# Substitutions in a minibinder against a DUF1330 domain-containing protein

The starting design is an 81-residue helical minibinder that lies against a helical face of its target, a DUF1330 domain-containing protein from a Chloroflexota bacterium.

Target sequence: MKSYVVIIDTEIRDADSLANMSNHVRDVVTRNHGEVLIRGGAITRSHGDADPPVRMTVVEFNSVEDANAVLEDPEVIELQQLRRQYATATMFIIDGV

Starting design: SRLRELLARVRAGTATAADRAEVIRLLRELRAQPPGDYSVDDAMIVIALRRPFDQSPDVSEEDKRLVRELAPEMLAAVLSQ

Modelled complex:
């Protein structure tokens, strides 16, 4: 069963720095066989009462264990604290089908 | 920035011993600055340098300690701003 790390940004204060953030976590993601499926792709259609997110990131992993290994890495924890300087976000892990 | 360029080389596996020495020189310059002047980007770079420098046989123990010590100093300073 695939597992997904999802980041939903609701406010971006420094878009260039967010774009560089993935370079800082790339080794940890690669070691856990993660695949980036969405990284700030354009939102071309939006429906519903709530505003769509400003930016979205989706990383696919082969298991929840691999996804958790990334989020529990001390380097990633430190970098996520710094990410808050650039954006307001919600992050979670969710099962695929 | 020059640190960002050097980090890219470190990550690509193309950094030379001279590149790593230049990183250490630049980190010493950073540490000499007041902590209020640390940037978030530089803090992220120093955090990312820890593992590759720890694993590098041509980096002295003194220089490895510099990277290990500077990362939490910069993180704490940036988060307190």
């Amino acid at each position: 069963m695939k597992s997904y790390v999802v980041i939903i940004d609701t406010e971006i204060r420094d878009a260039d720095s967010l774009a560089n953030m993935s370079n800082h976590v790339r080794d940890v993601v690669t070691r856990n066989h993660g695949e980036v499926l969405i990284r700030g792709g354009a939102i071309t259609r939006s429906h519903g009462d709530a505003d769509p997110p400003v930016r979205m990131t989706v990383v696919e992993f082969n298991s929840v264990e691999d996804a958790n290994a990334v989020l529990e890495d001390p380097e990633v924890i430190e970098l996520q604290q710094l990410r808050r300087q650039y954006a307001t976000a919600t992050m979670f892990i969710i099962d695929g089908v | 920035s020059r640190l960002r360029e050097l980090l890219a080389r470190v990550r690509a596996g193309t950094a030379t011993a001279a590149d790593r020495a230049e990183v250490i020189r630049l980190l010493r310059e950073l540490r000499a600055q007041p902590p209020g002047d640390y940037s978030v980007d530089d803090a992220m770079i120093v955090i990312a340098l820890r593992r590759p420098f720890d694993q590098s046989p041509d980096v002295s123990e003194e220089d490895k300690r510099l990277v290990r010590e500077l990362a939490p100093e910069m993180l704490a300073a940036v988060l307190s701003q």

Binder helix 3 supplies most of the interface, setting Val40, Met44 and Ile47 along a patch that includes target Met21, His24, Leu79, Leu82 and Tyr86. Helix 4 covers the area around target Leu82, and helix 1 reaches target His24. Residues belong to the binder unless identified as the target's. All structures, gains, losses and neutral effects described here are computed estimates, not measurements.

## Helix 1 and the helix 3–4 face

The first substitution, Arg11 to Thr, replaces a side chain that lies against target His24 and hydrogen-bonds to the backbone of target Asn23 and His24. It is predicted to be tolerated, but is not kept. Thr11 only grazes target Asp27, suggesting that those backbone bonds contribute little here.

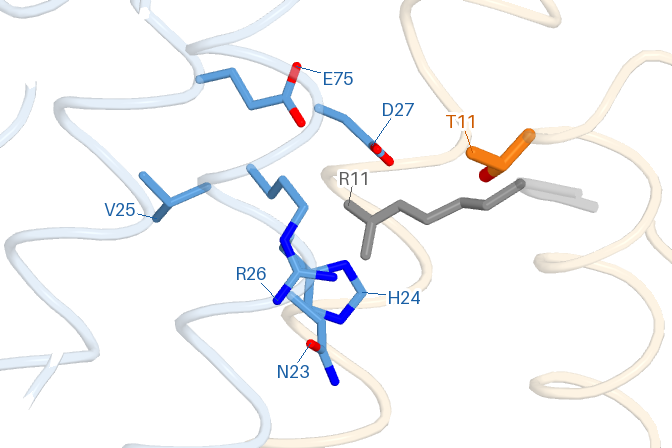
Arg11 to Thr near target Asn23, His24 and Asp27, with the old side chain gray, the new one orange and target residues blue. The close-ups each come from a single predicted structure, whose polar contacts are dashed; the text counts only contacts that most of the models share.

The next variant combines Ile47 to Trp with Arg50 to Leu. Ile47 rests on target Glu75, Glu78 and Leu79, while Arg50 forms a salt bridge with target Glu78. The variant ranks lower than the starting design. Its placement is uncertain, and either the bulky indole or the lost charge pair could be responsible.

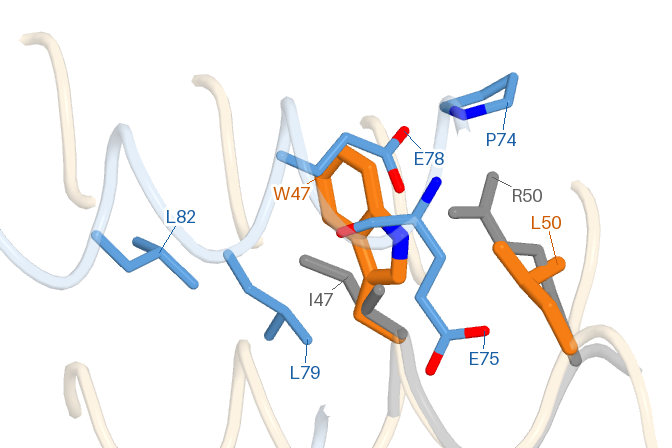
Ile47 to Trp and Arg50 to Leu, overlaid on the earlier pose, near target Glu75, Glu78 and Leu79.

Ile45 to Leu and Leu79 to Ile alter binder residues that respectively skim target His24 and lean on target Gln81. The calculation disfavors the pair and yields no reliable arrangement. Both exchanges preserve size and hydrophobicity, so branching may matter at one or both sites.

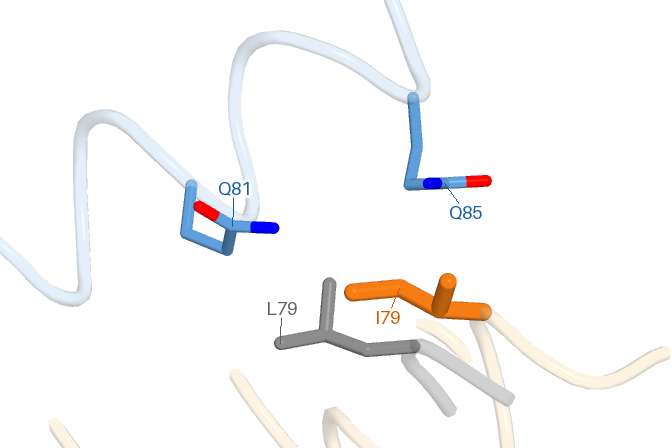
Binder Leu79 to Ile beside target Gln81 and Gln85.

## Helix 3 and the charged edge

Ala48 to Ser is paired with Gln55 to Glu. Ala48 lightly touches target His24 and Glu75, whereas Gln55 has no persistent partner. The modelled interaction gets stronger, and this variant becomes the running best. Ser48 hydrogen-bonds to target His24, Asp41 gains a hydrogen bond to target Tyr86, and Arg51 gains a salt bridge with target Glu75. A small hydroxyl plausibly suits the neighboring imidazole, although Glu55, still without steady contact, may contribute indirectly.

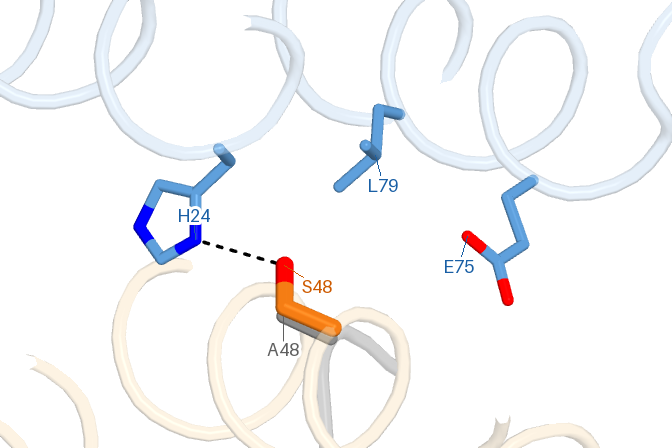
Ala48 to Ser among target His24, Glu75 and Leu79.

Arg51 to Asp reverses the charge of a residue that pairs with target Asp73 and Glu75 while lying against the like-charged target Arg31. By the model, this variant is far less likely to bind than the running best. No dependable pose emerges. Repulsion from the target's carboxylates probably outweighs any attraction to its arginine.

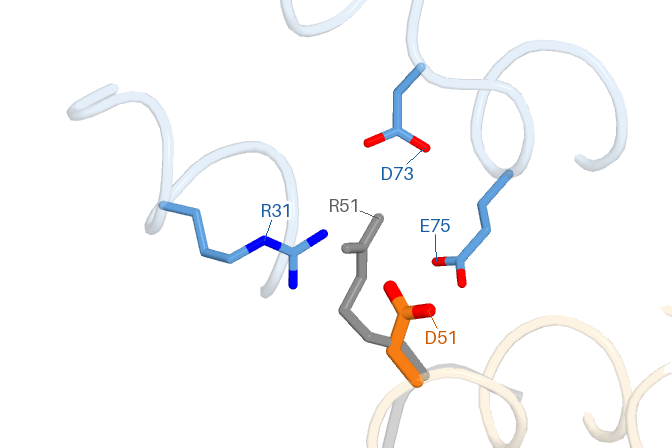
Arg51 to Asp, overlaid on the earlier pose, near target Arg31, Asp73 and Glu75.

Asp41 to Trp, Met44 to Phe and Arg51 to Val come together. Asp41 bonds to target Tyr86, Met44 nestles among target Met21, His24, Leu79 and Leu82, and Arg51 meets the charged edge. The combination is predicted to be severely damaging, and its position is unresolved. Rigid aromatic rings may crowd the interface, but the individual effects cannot be separated.

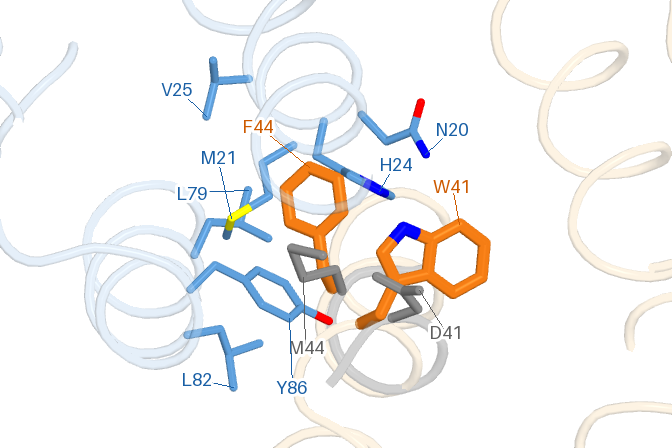
Met44 to Phe and Asp41 to Trp, overlaid on the earlier pose, near target Met21, His24 and Tyr86.

Ile47 to Val trims the side chain over target Glu75, Glu78 and Leu79, while Arg51 to Phe removes the partner of target Asp73 and Glu75. This variant ranks far lower. The model cannot place it reliably; reduced packing at position 47, alone or with the lost charge, is a possible cause.

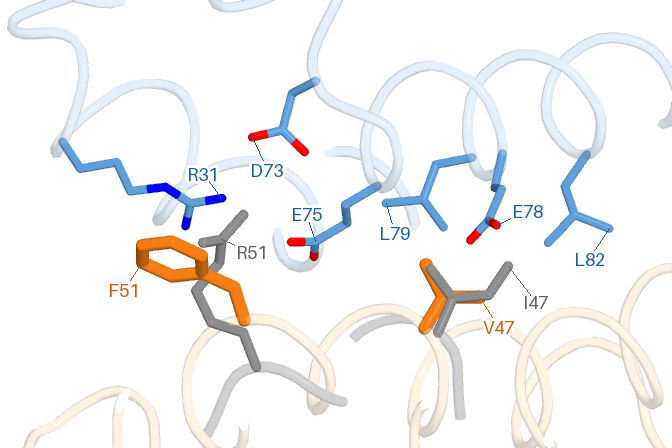
Ile47 to Val and Arg51 to Phe near target Arg31, Glu75, Glu78 and Leu79.

## The flanking helices

In helix 4, Val78 to Leu lengthens a side chain that touches target Leu82. The calculation strongly disfavors it. The bound geometry is uncertain, but there may be too little room for the extra carbon.

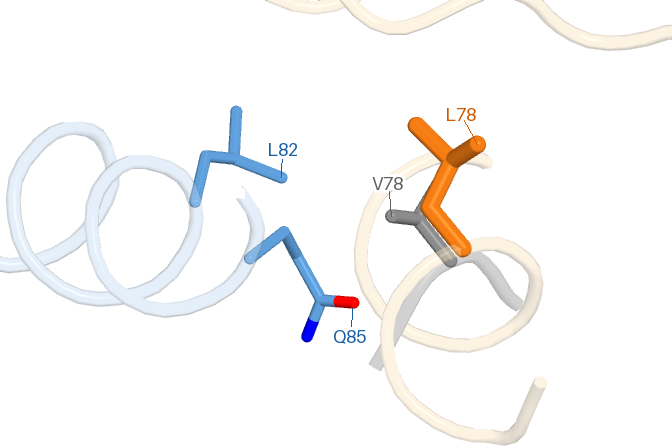
Val78 to Leu beside target Leu82 and Gln85.

Leu75 to Ile moves the branch point of a residue resting on target Glu78 and Leu82. The ranking is essentially unchanged, and the running best stands. Ile75 retains only target Glu78, while Asp41, Arg51 and Val78 lose their respective contacts with target Tyr86, Asp73 and Leu82. These losses leave the neutral result unexplained.

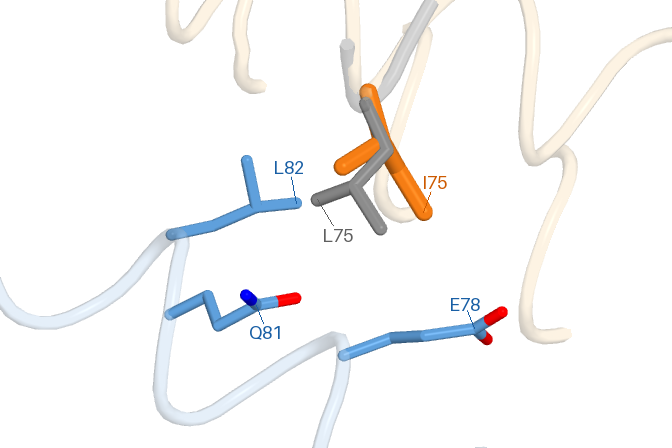
Leu75 to Ile near target Glu78, Gln81 and Leu82.

Another variant joins Leu7 to Ala, Arg11 to Gln and Ala43 to Val. Leu7 brushes target His24, Arg11 bonds to the target backbone there, and Ala43 in helix 3 abuts target Leu82. The modelled interaction gets much weaker, with no well-defined pose. Crowding at position 43 or poorer support for helix 1 could account for this.

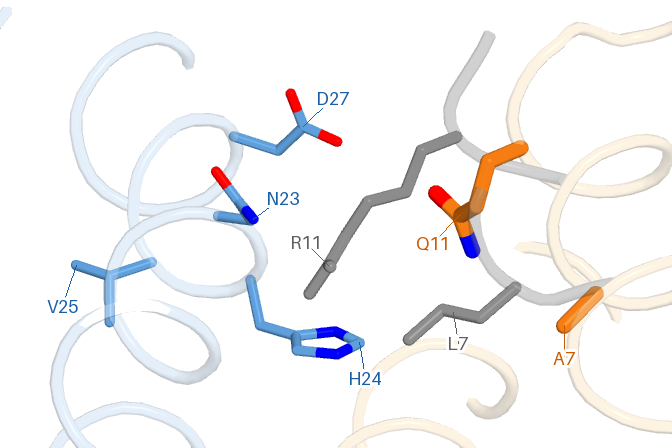
Arg11 to Gln and Leu7 to Ala near target Asn23, His24 and Asp27.

Arg4 to Met accompanies a repeat of Arg51 to Phe. Arg4 just reaches target Asn20, and Arg51 contacts target Arg31, Asp73 and Glu75. The pair is predicted to be tolerated, though it is not carried forward. Met4 grazes target His24, and Phe51 lies against target Arg31, while Arg11, Val40 and Asp41 shed some contact. Aromatic packing and relief of repulsion may offset the lost salt bridges. This casts suspicion on Val47 in the earlier Phe51 variant, although neither variant isolates it.

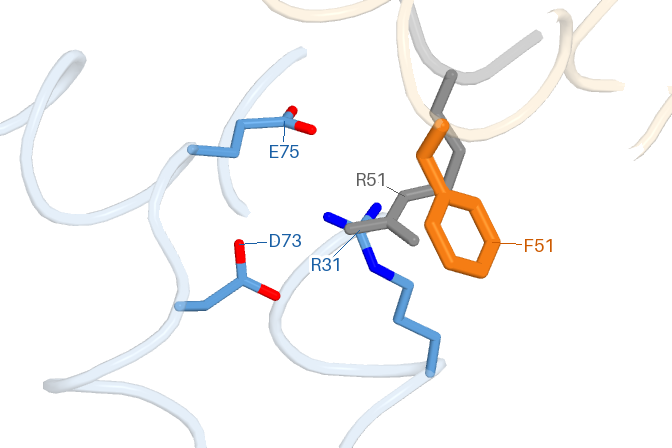
Arg51 to Phe beside target Arg31, Asp73 and Glu75.

## Around target Tyr86 and Glu78

Val40 to His places an imidazole where valine meets target Leu82, Gln85 and Tyr86. By the model, the variant is far more likely to bind, and it becomes the running best. His40 both lies against target Tyr86 and hydrogen-bonds to it, a combination that probably explains the gain because valine offers no polar group. Asp41 switches from target Tyr86 to target Asn20, Met44 trades target Leu82 for target Tyr86, and binder Leu79 picks up target Leu82. Arg51 loses its bridge to target Glu75.

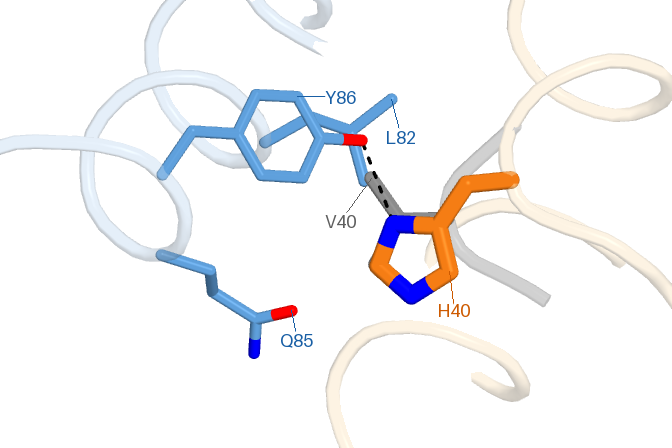
Val40 to His near target Leu82, Gln85 and Tyr86.

Asp41 to Glu, Arg50 to Lys and Ala71 to Val follow. Asp41 bonds to target Asn20, Arg50 pairs with target Glu78, and Ala71 makes no lasting contact. The set is heavily disfavored by the calculation, which finds no trustworthy placement. Because the charges are preserved, reach and hydrogen-bond geometry at position 41 or 50 may be what matters.

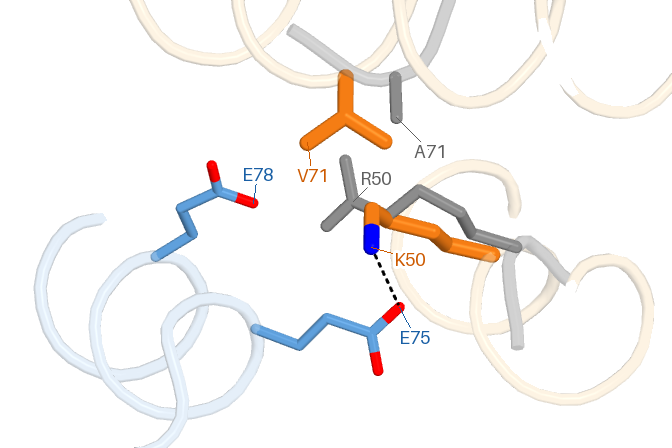
Arg50 to Lys and Ala71 to Val near target Glu75 and Glu78.

Ala71 to Val in helix 4 recurs with Arg4 to Ala in helix 1 and Asp58 to Glu in a loop. None of the replaced residues steadily touches the target in the running best. The combination is predicted to be advantageous, and all three substitutions are kept. Val71 brushes target Glu78 and Met44 gains contact with target Asn20, but these small changes do not clearly explain the gain. Val71 alone now seems an unlikely cause of the preceding loss.

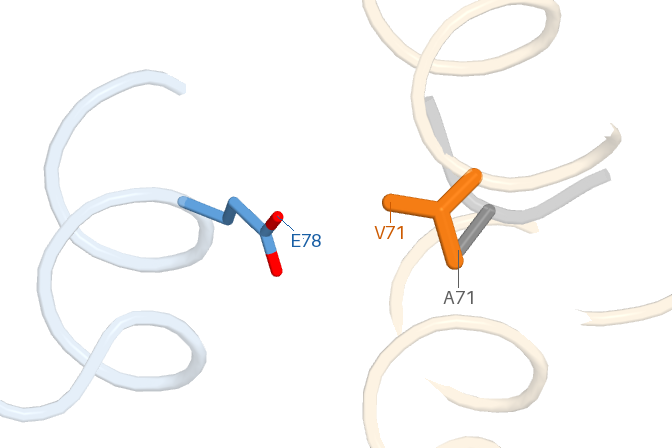
Ala71 to Val beside target Glu78.

## The center of helix 3

Met44 to Thr shortens a side chain spanning target Asn20, Met21, His24, Leu79 and Tyr86. The modelled interaction weakens sharply. Thr44 reaches only target His24 and Leu79, and Ser48 loses its bond to target His24. The small polar residue probably underfills the site.

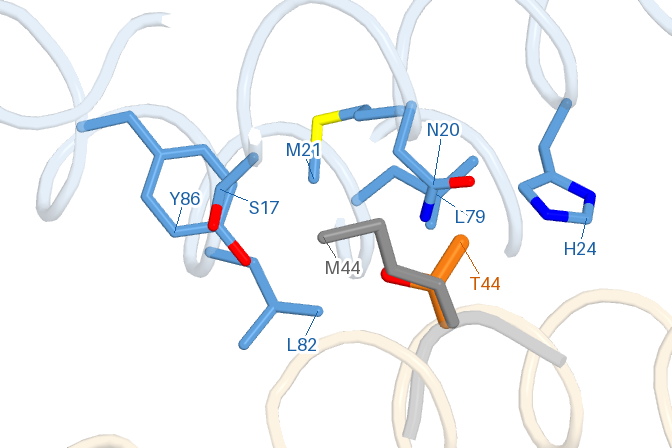
Met44 to Thr among target Asn20, Met21, His24, Leu79 and Tyr86.

Met44 to Leu puts a branched hydrophobic residue among the same neighbors. It ranks far below the running best. Leu44 touches target Met21, His24 and Leu82 but misses target Asn20, Leu79 and Tyr86, suggesting that methionine's length and flexibility matter beyond hydrophobicity.

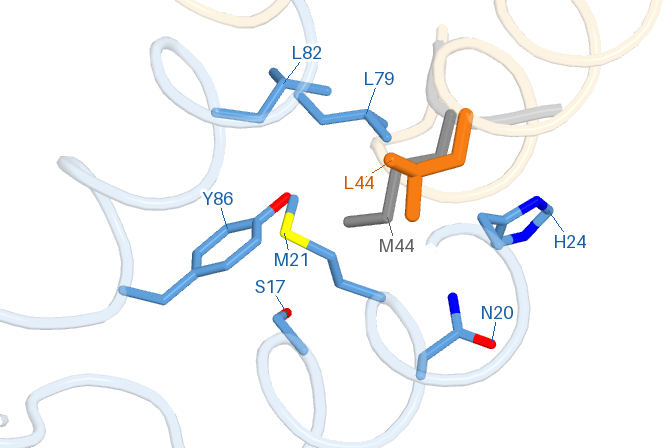
Met44 to Leu among target Met21, His24, Leu79, Leu82 and Tyr86.

Ile47 to Tyr, Ser48 to Leu and Arg50 to His replace, respectively, the packing around target Leu79, the hydrogen bond to target His24 and the salt bridge with target Glu78. The model rates this variant much less likely to bind and leaves its orientation uncertain. Added bulk and lost polar pairing are both plausible causes.

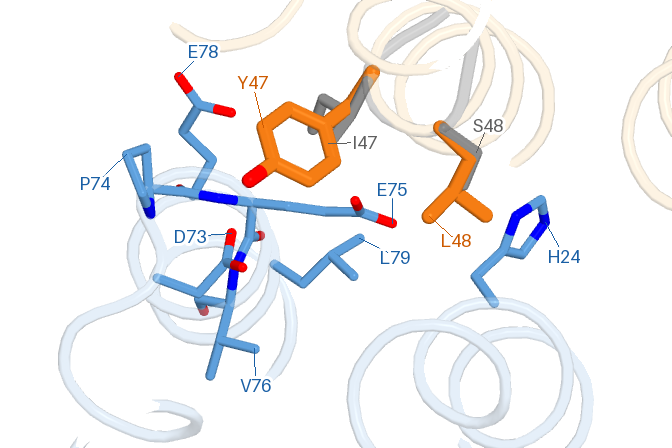
Ile47 to Tyr and Ser48 to Leu, overlaid on the earlier pose, near target His24, Glu75, Glu78 and Leu79.

## The whole interface

The overall best design carries Arg4 to Ala, Val40 to His, Ala48 to Ser, Gln55 to Glu, Asp58 to Glu and Ala71 to Val. It ranks far higher than the starting design, and its interface is confidently predicted.

Final design: SRLAELLARVRAGTATAADRAEVIRLLRELRAQPPGDYSHDDAMIVISLRRPFDESPEVSEEDKRLVRELVPEMLAAVLSQ

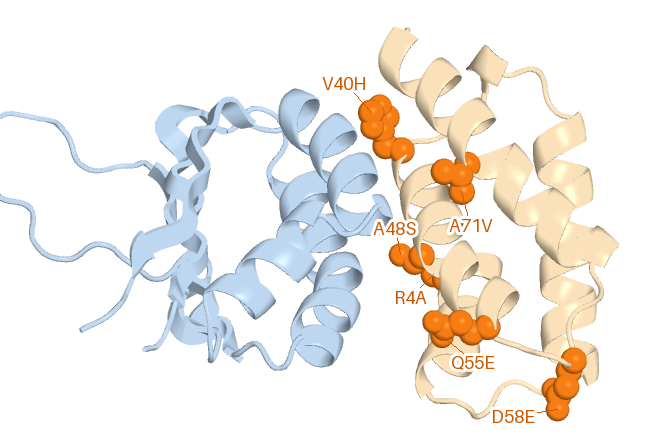
The final complex, with the target pale blue, the binder pale orange and side chains that differ from the start as orange spheres.

The predictions favor an interface carried by helix 3, with a hydrogen-bonding ring at position 40 against target Tyr86 and a long, flexible methionine at 44. Single substitutions support both choices. Combined substitutions more tentatively support isoleucine at 47, a small hydroxyl at 48 for target His24, aspartate at 41 for target Asn20 and arginine at 50 for target Glu78. Leu75 and Leu79 of the binder add hydrophobic cover over target Leu82, while positions 11, 51 and 75 allow some variation. The predictions argue against aspartate at 51, threonine or leucine at 44, leucine at 78 and, less certainly, bulky aromatic residues at 41, 44 or 47.